User: The target is a bacterial CENP-V/GFA domain-containing protein.

Target sequence: MSCEFSGRCLCGAVEYACVSEPLFQANCHCDDCRRSGGGVFASLVFVSESGLTVNSGELHCFSHETDRGNTASKYFCPTCGSQLFTRNSANPGRRGIRVGTITDASWFQPRANVYAGRRLPSTPIDDEIKAFDKMPD

Starting minibinder: WHESFDEFMLEILVDAFRRRHGDEALAARHYREGLRELRRQRFRSLRERVRFFKRIARRLGVSEDVVDAVFDAFDQ

Expert: All structures and binding changes here come from computational prediction, not measurement.

User: Is the binder variant F8I/R19K/D75T worth pursuing? On the target, F8 packs against F24, R111, A112, K130 and F132, R19 pairs with E21, and D75 hydrogen-bonds to T66, N70 and N88.

Expert: No, it is predicted to bind far worse. K19 keeps its salt bridge, but I8 reaches only target K130 and F132, and T75 trades its network for a bond to N91. Both losses probably matter. The starting design remains the running best.

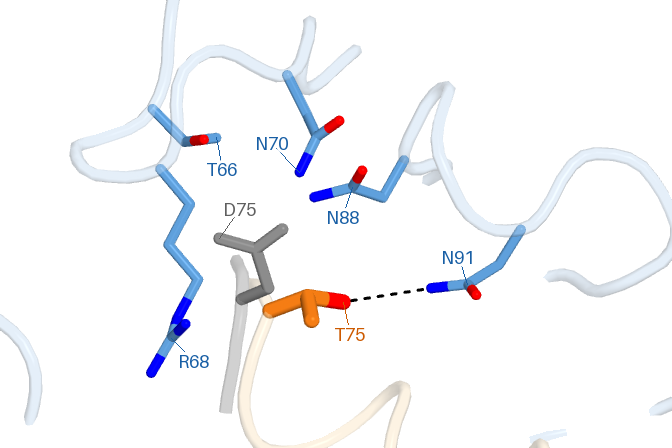
D75T near target T66, N70, N88 and N91, with the old side chain gray, the new orange and target residues blue. These views use one predicted model apiece and draw its polar contacts as dashes; the discussion ignores those that don't recur across predictions.

User: Does W1Q/D75P/Q76F weaken binding? W1 has no steady partner. Beside D75, the terminal Q76 lies against target C33, L44 and F46 and bonds to H64, K74 and T86.

Expert: Yes, the prediction is weaker. The tail loses those contacts, with P75 and F76 meeting only target Y115. Proline's rigid backbone and the loss of polar groups may both displace it.

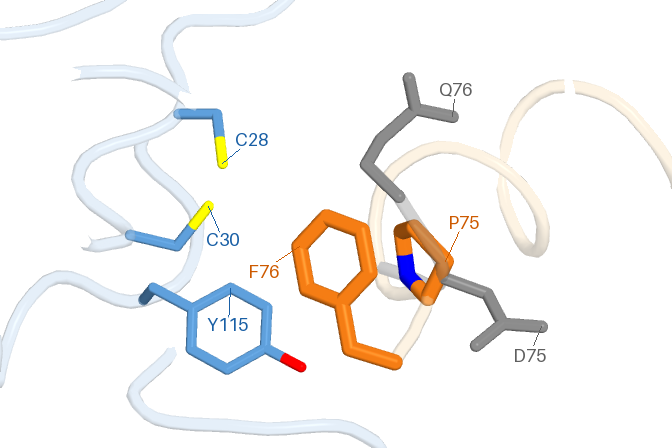
Q76F/D75P near target C28, C30 and Y115, with the old binder laid onto the new pose.

User: Would D15P/A69E/F74M/Q76Y make the binder better? Besides Q76, this changes D15, paired with target R111, A69, against L23 and F46, and F74, among V114, Y115, F132, K134 and M135.

Expert: Probably not; it looks far worse, and no reliable bound structure emerges. Proline in the first helix and a charge against hydrophobic residues are plausible causes.

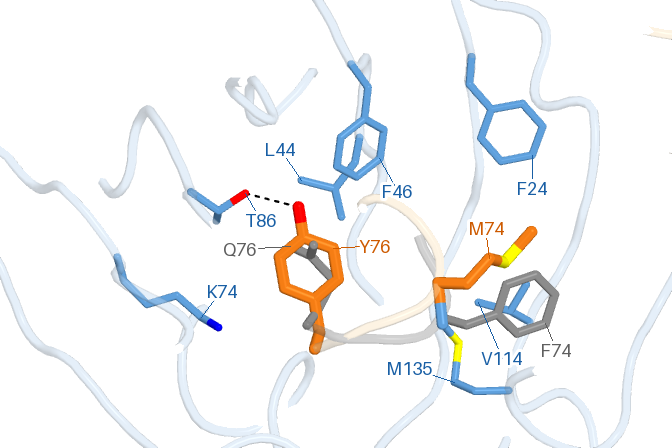
Q76Y/F74M with target L44, F46, V114 and M135.

User: Does binding survive F5W/D15N/D68Q/D75H intact? F5 touches target F132 and P136, D15 and D68 pair with R111 and R94, and D75 holds its polar network.

Expert: No, predicted binding weakens. W5 keeps its partners, but the neutral amides give up their salt bridges, and H75 loses the bonds to target T66 and N70. Removing three acids likely suits this arginine-rich surface poorly.

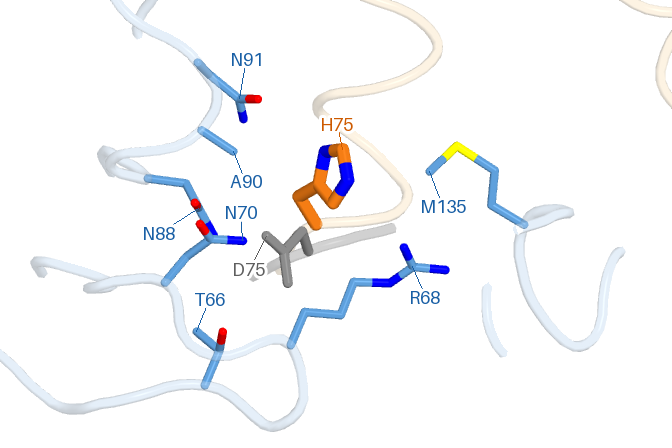
D75H with target T66, R68, N70 and N88.

User: Is E3M/D65E/F71R worth pursuing? E3 has no steady contact, D65 touches target L23 and pairs with R94, and F71 rests on M135.

Expert: Yes, it is predicted to bind better and becomes the running best. M3 meets target K130, E65 adds a hydrogen bond to S48, presumably through longer reach, and R71 bonds to N91 while still touching M135. Binder E11 also pairs with target R111. No edit can be credited alone.

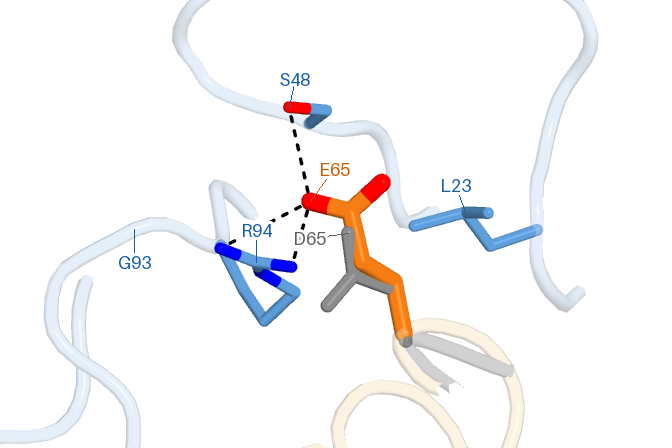
D65E with target L23, S48 and R94.

User: Does F8E/L46H/A69Y/D72E make that a weaker binder? F8 fills its broad patch, L46 touches target M135, A69 meets L23 and F46, and D72 bonds to N91.

Expert: Yes, much weaker in the model. E8 loses target F24, R111 and A112, as I8 did, suggesting the ring is needed to span them. Y69 leaves target F46, and E72 swaps its N91 bond for an R94 salt bridge.

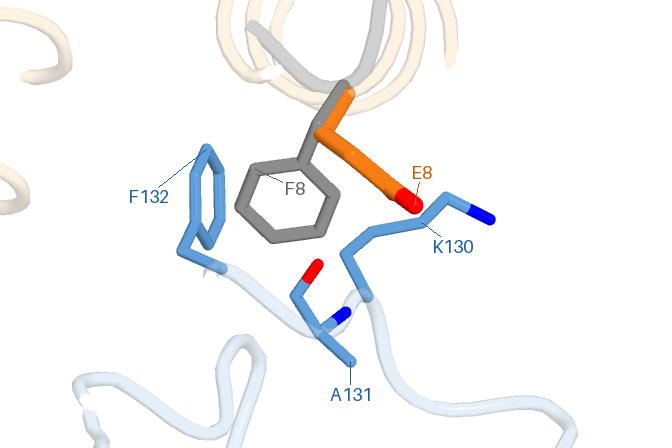
F8E near target K130, A131 and F132, with the old binder laid onto the new pose.

User: Would E11T/D15Q/D68S improve it? E11 and D15 both pair with target R111, while D68 touches N91 and R94.

Expert: Probably not; it looks far worse. S68 keeps both neighbors, but T11 loses contact and Q15 offers only a hydrogen bond. Leaving target R111 without either salt bridge is a likely cost.

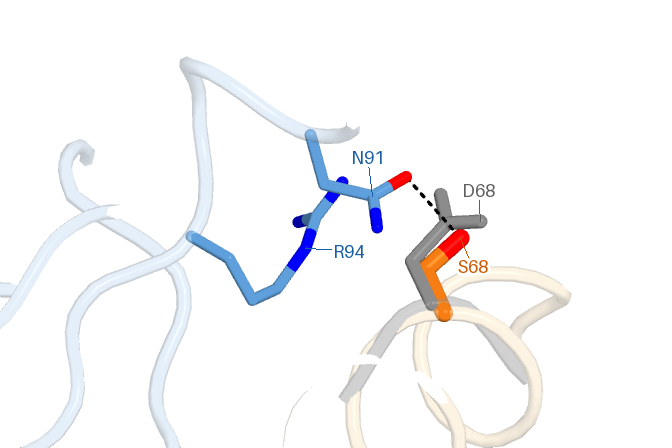
D68S with target N91 and R94.

User: Does binding survive M3I/D72A/A73S? M3 touches target K130, D72 contacts F46, N91 and R94, and A73 sits against F24 and F46.

Expert: No, it is expected to weaken. I3 adds target F132, but A72 retains only F46. S73 puts a hydroxyl against two aromatic rings, where it may be poorly satisfied.

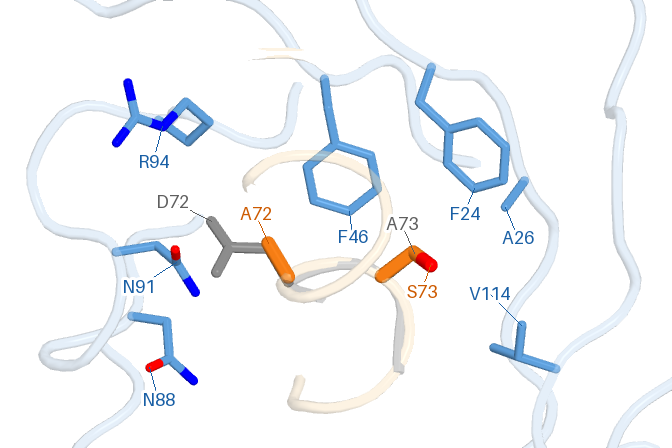
A73S/D72A with target F24, F46, N91 and R94.

User: Is I12E/S45Y/E65W/F74W worth pursuing? I12 touches target F24 and R111, S45 grazes D137, E65 bonds to S48 and R94, and F74 nestles by V114, F132 and M135.

Expert: No, computed binding is far worse, although W74 gains contacts and E12 takes over E11's pairing with target R111. W65 loses both polar bonds, and E12 places a charge against target F24, which may outweigh those gains.

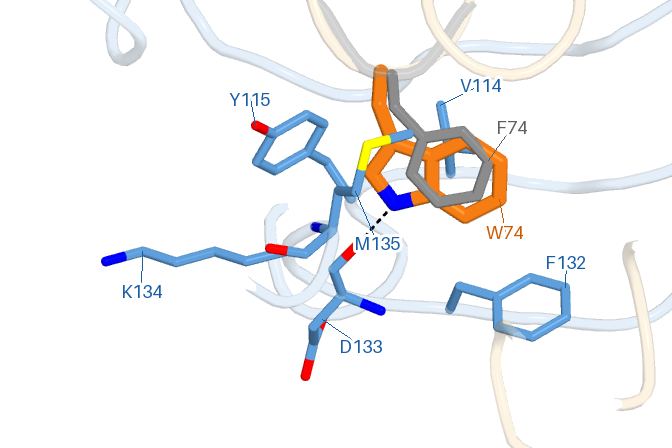
F74W with target V114, Y115, F132 and M135.

User: Does F5I/D68E/F74E weaken it? F5 lies on target M135 and P136, D68 by N91 and R94, and F74 in its largely hydrophobic pocket.

Expert: Yes, the predicted drop is large. I5 adds target F132 and E68 pairs with R94, but E74 loses F132. A carboxylate beside target V114 and M135 is the likeliest liability, since burying charge is costly.

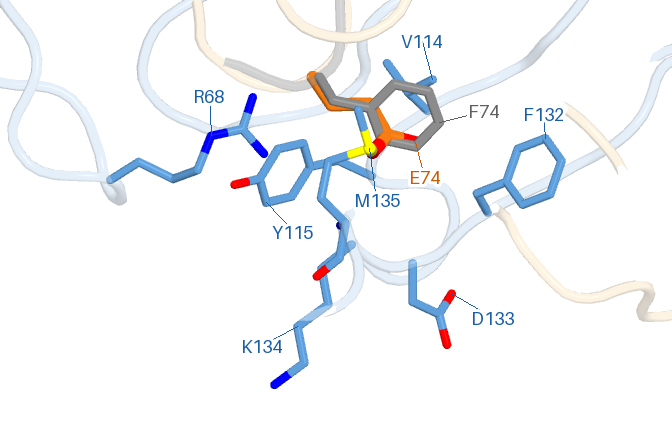
F74E with target V114, F132, K134 and M135.

User: Would L46A/A69S/Q76G help? L46 rests on target M135, A69 on L23 and F46, and Q76 against C33, L44 and F46.

Expert: Probably not; it looks far worse. S69 keeps its neighbors, but A46 loses target M135 and G76 retains only a backbone bond to K74. Trimming these side chains presumably leaves gaps.

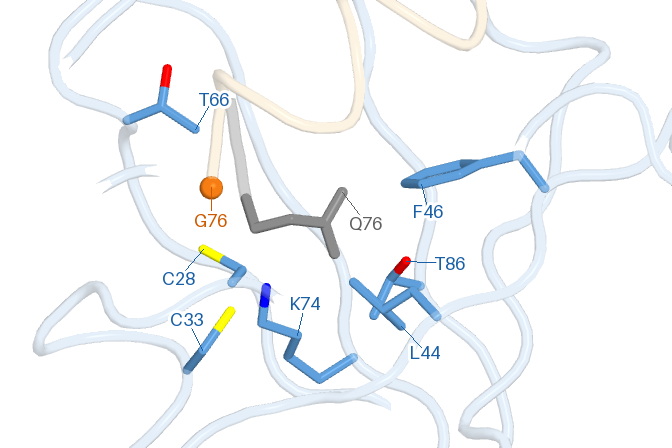
Q76G with target C33, L44, F46, K74 and T86.

User: Does binding survive S45N/A73L/Q76M? S45 skims target D137, A73 faces F24 and F46, and Q76 hydrogen-bonds to T86.

Expert: No, the model has it weakening sharply. L73 adds target A26 and V114 but may crowd a tight spot. M76 keeps much of glutamine's packing yet loses target F46 and the T86 bond, hinting that the amide matters.

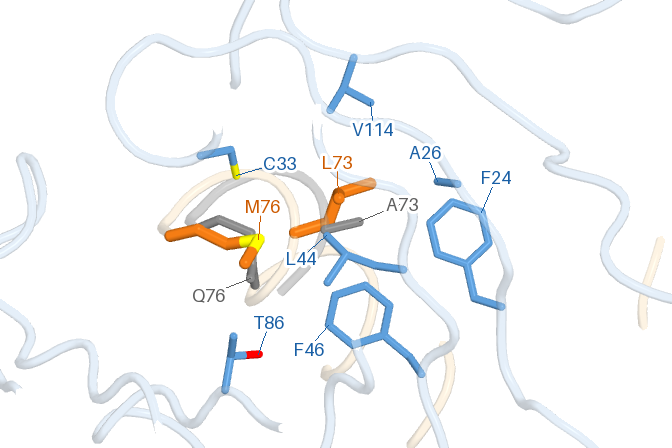
Q76M/A73L with target F24, A26, F46, T86 and V114.

User: Is L46M/D68H/V70S/D72N worth pursuing? L46 touches target M135, V70 touches F24, and D68 and D72 both adjoin N91 and R94.

Expert: No, it is predicted to be far worse, with no trustworthy placement on the target. Losing two acids near target R94 and a hydrophobic contact could explain this, though that is speculative.

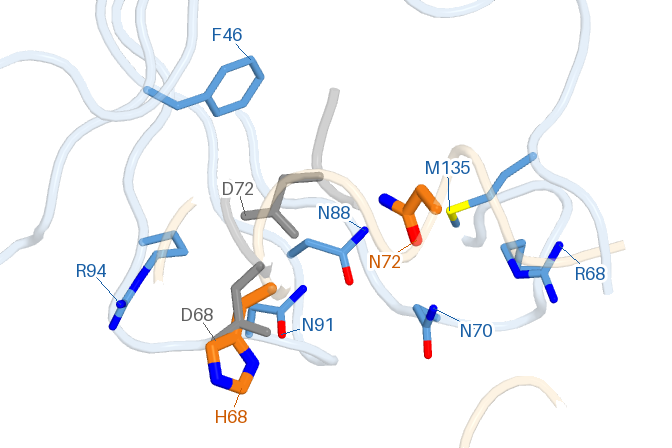
D72N/D68H near target F46, N91 and R94, with the variant laid onto the earlier design's pose.

User: Is S45R/A69V/F74N/Q76N a weaker binder? S45 brushes target D137, A69 meets L23 and F46, F74 lies by V114 and F132, and Q76 reaches T86.

Expert: Yes, far weaker by prediction. N76 leaves its site for target C30, D67 and Y115, N74 puts a polar group in the hydrophobic pocket, and binder F8 slips off target F24 and R111. Several anchors seem disturbed together.

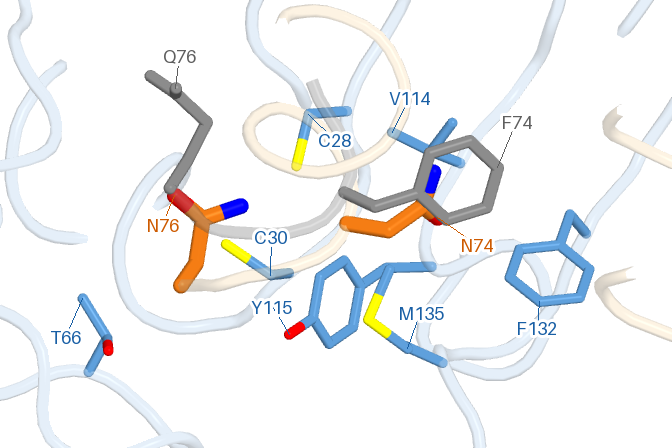
Q76N/F74N with target C30, V114, Y115 and F132.

User: Would S4M/S45R/L46M/D72H be better? S4 and S45 just graze target F132 and D137, L46 touches M135, and D72 bonds to N91.

Expert: Probably not; it looks far worse. M46 adds target P136, while H72 turns from N91 and R94 toward T86, R87, N88 and R95. Like the other replacements for D72, it loses the N91 bond, a plausible contributor.

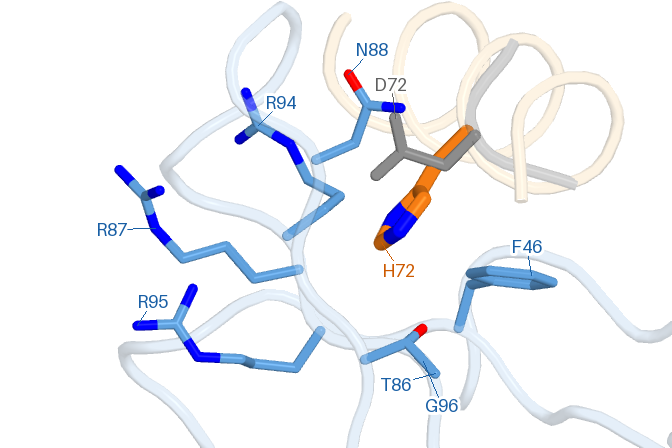
D72H with target F46, T86, R87, N88 and R95.

User: Does binding survive W1G/R19K/L46Q/D68E? W1 has no steady partner, R19 sits near the like-charged target R111, L46 touches M135, and D68 adjoins N91 and R94.

Expert: Yes, predicted binding improves, making this the running best. K19 pairs with target E21, E68 pairs with R94, and Q46 touches R68 and hydrogen-bonds to the backbone of P136 and D137. These polar links probably help, though R19K and D68E also appear in losing steps and no edit is isolated.

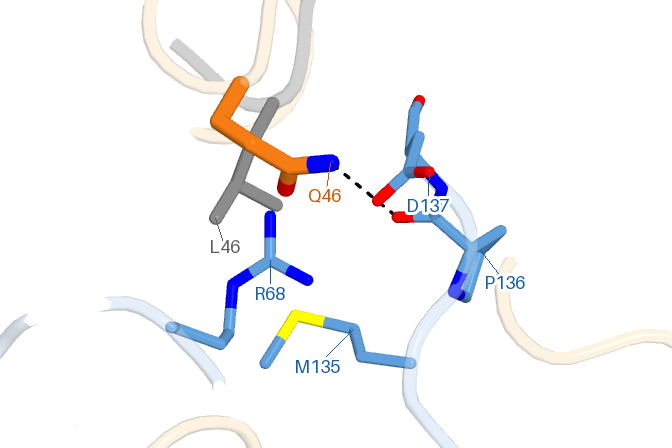
L46Q with target R68, M135, P136 and D137.

User: Is K19H/D75I/Q76F worth pursuing? K19 pairs with target E21, D75 bonds to T66, N70 and N88, and Q76 to H64, K74 and T86.

Expert: No, it is expected to bind far worse. H19 loses its salt bridge and I75 keeps only target N88. F76 packs against C28, C33, L44 and F46 but loses its former hydrogen bonds, which packing apparently cannot replace.

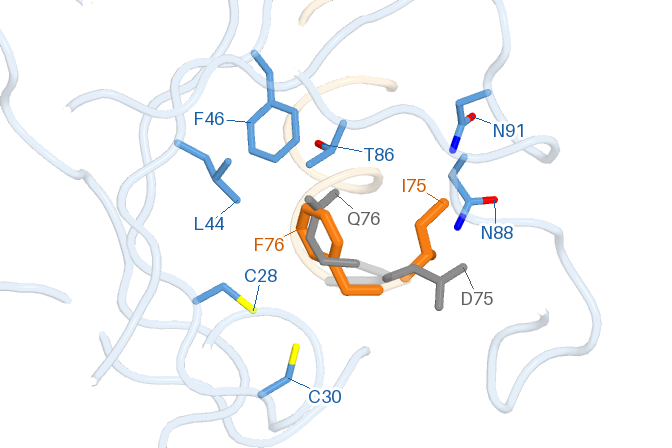
Q76F/D75I with target C28, L44, F46 and N88.

User: Which design is best overall, and what does this target want?

Expert: The best carries E3M/D65E/F71R plus W1G/R19K/L46Q/D68E. It has a confidently modelled interface and is predicted to bind far better than the start.

Final sequence: GHMSFDEFMLEILVDAFRKRHGDEALAARHYREGLRELRRQRFRSQRERVRFFKRIARRLGVSEEVVEAVRDAFDQ

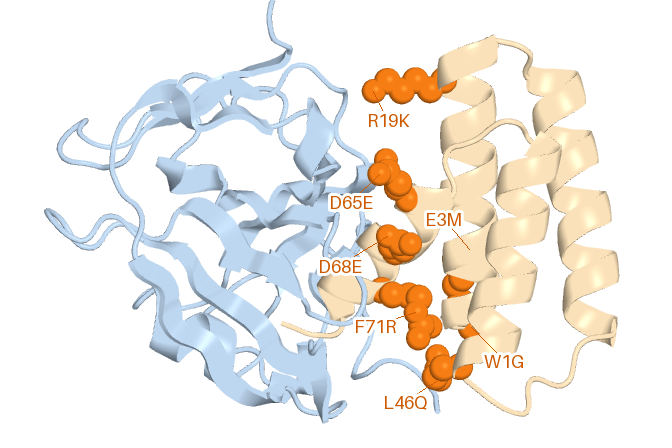
The final complex, target pale blue and binder pale orange, with side chains that differ from the start as orange spheres.

Since edits come in groups, each preference is an inference. The predictions favor phenylalanine at binder positions 8 and 74, against hydrophobic patches around target F24, V114 and F132, and small alanines at 69 and 73 against target F46. They favor acids at binder 11 and 15 for target R111, glutamates at 65 and 68 for R94, and aspartate at 72 for N91. Binder K19 suits target E21, and binder Q46 suits the target's terminal backbone.

The binder's D75 and Q76 appear to anchor its tail through hydrogen bonds, and every variant altering either fares worse. The predictions argue against making that tail hydrophobic, neutralizing the acids, putting charge in the hydrophobic patches, or adding bulk merely to gain contacts.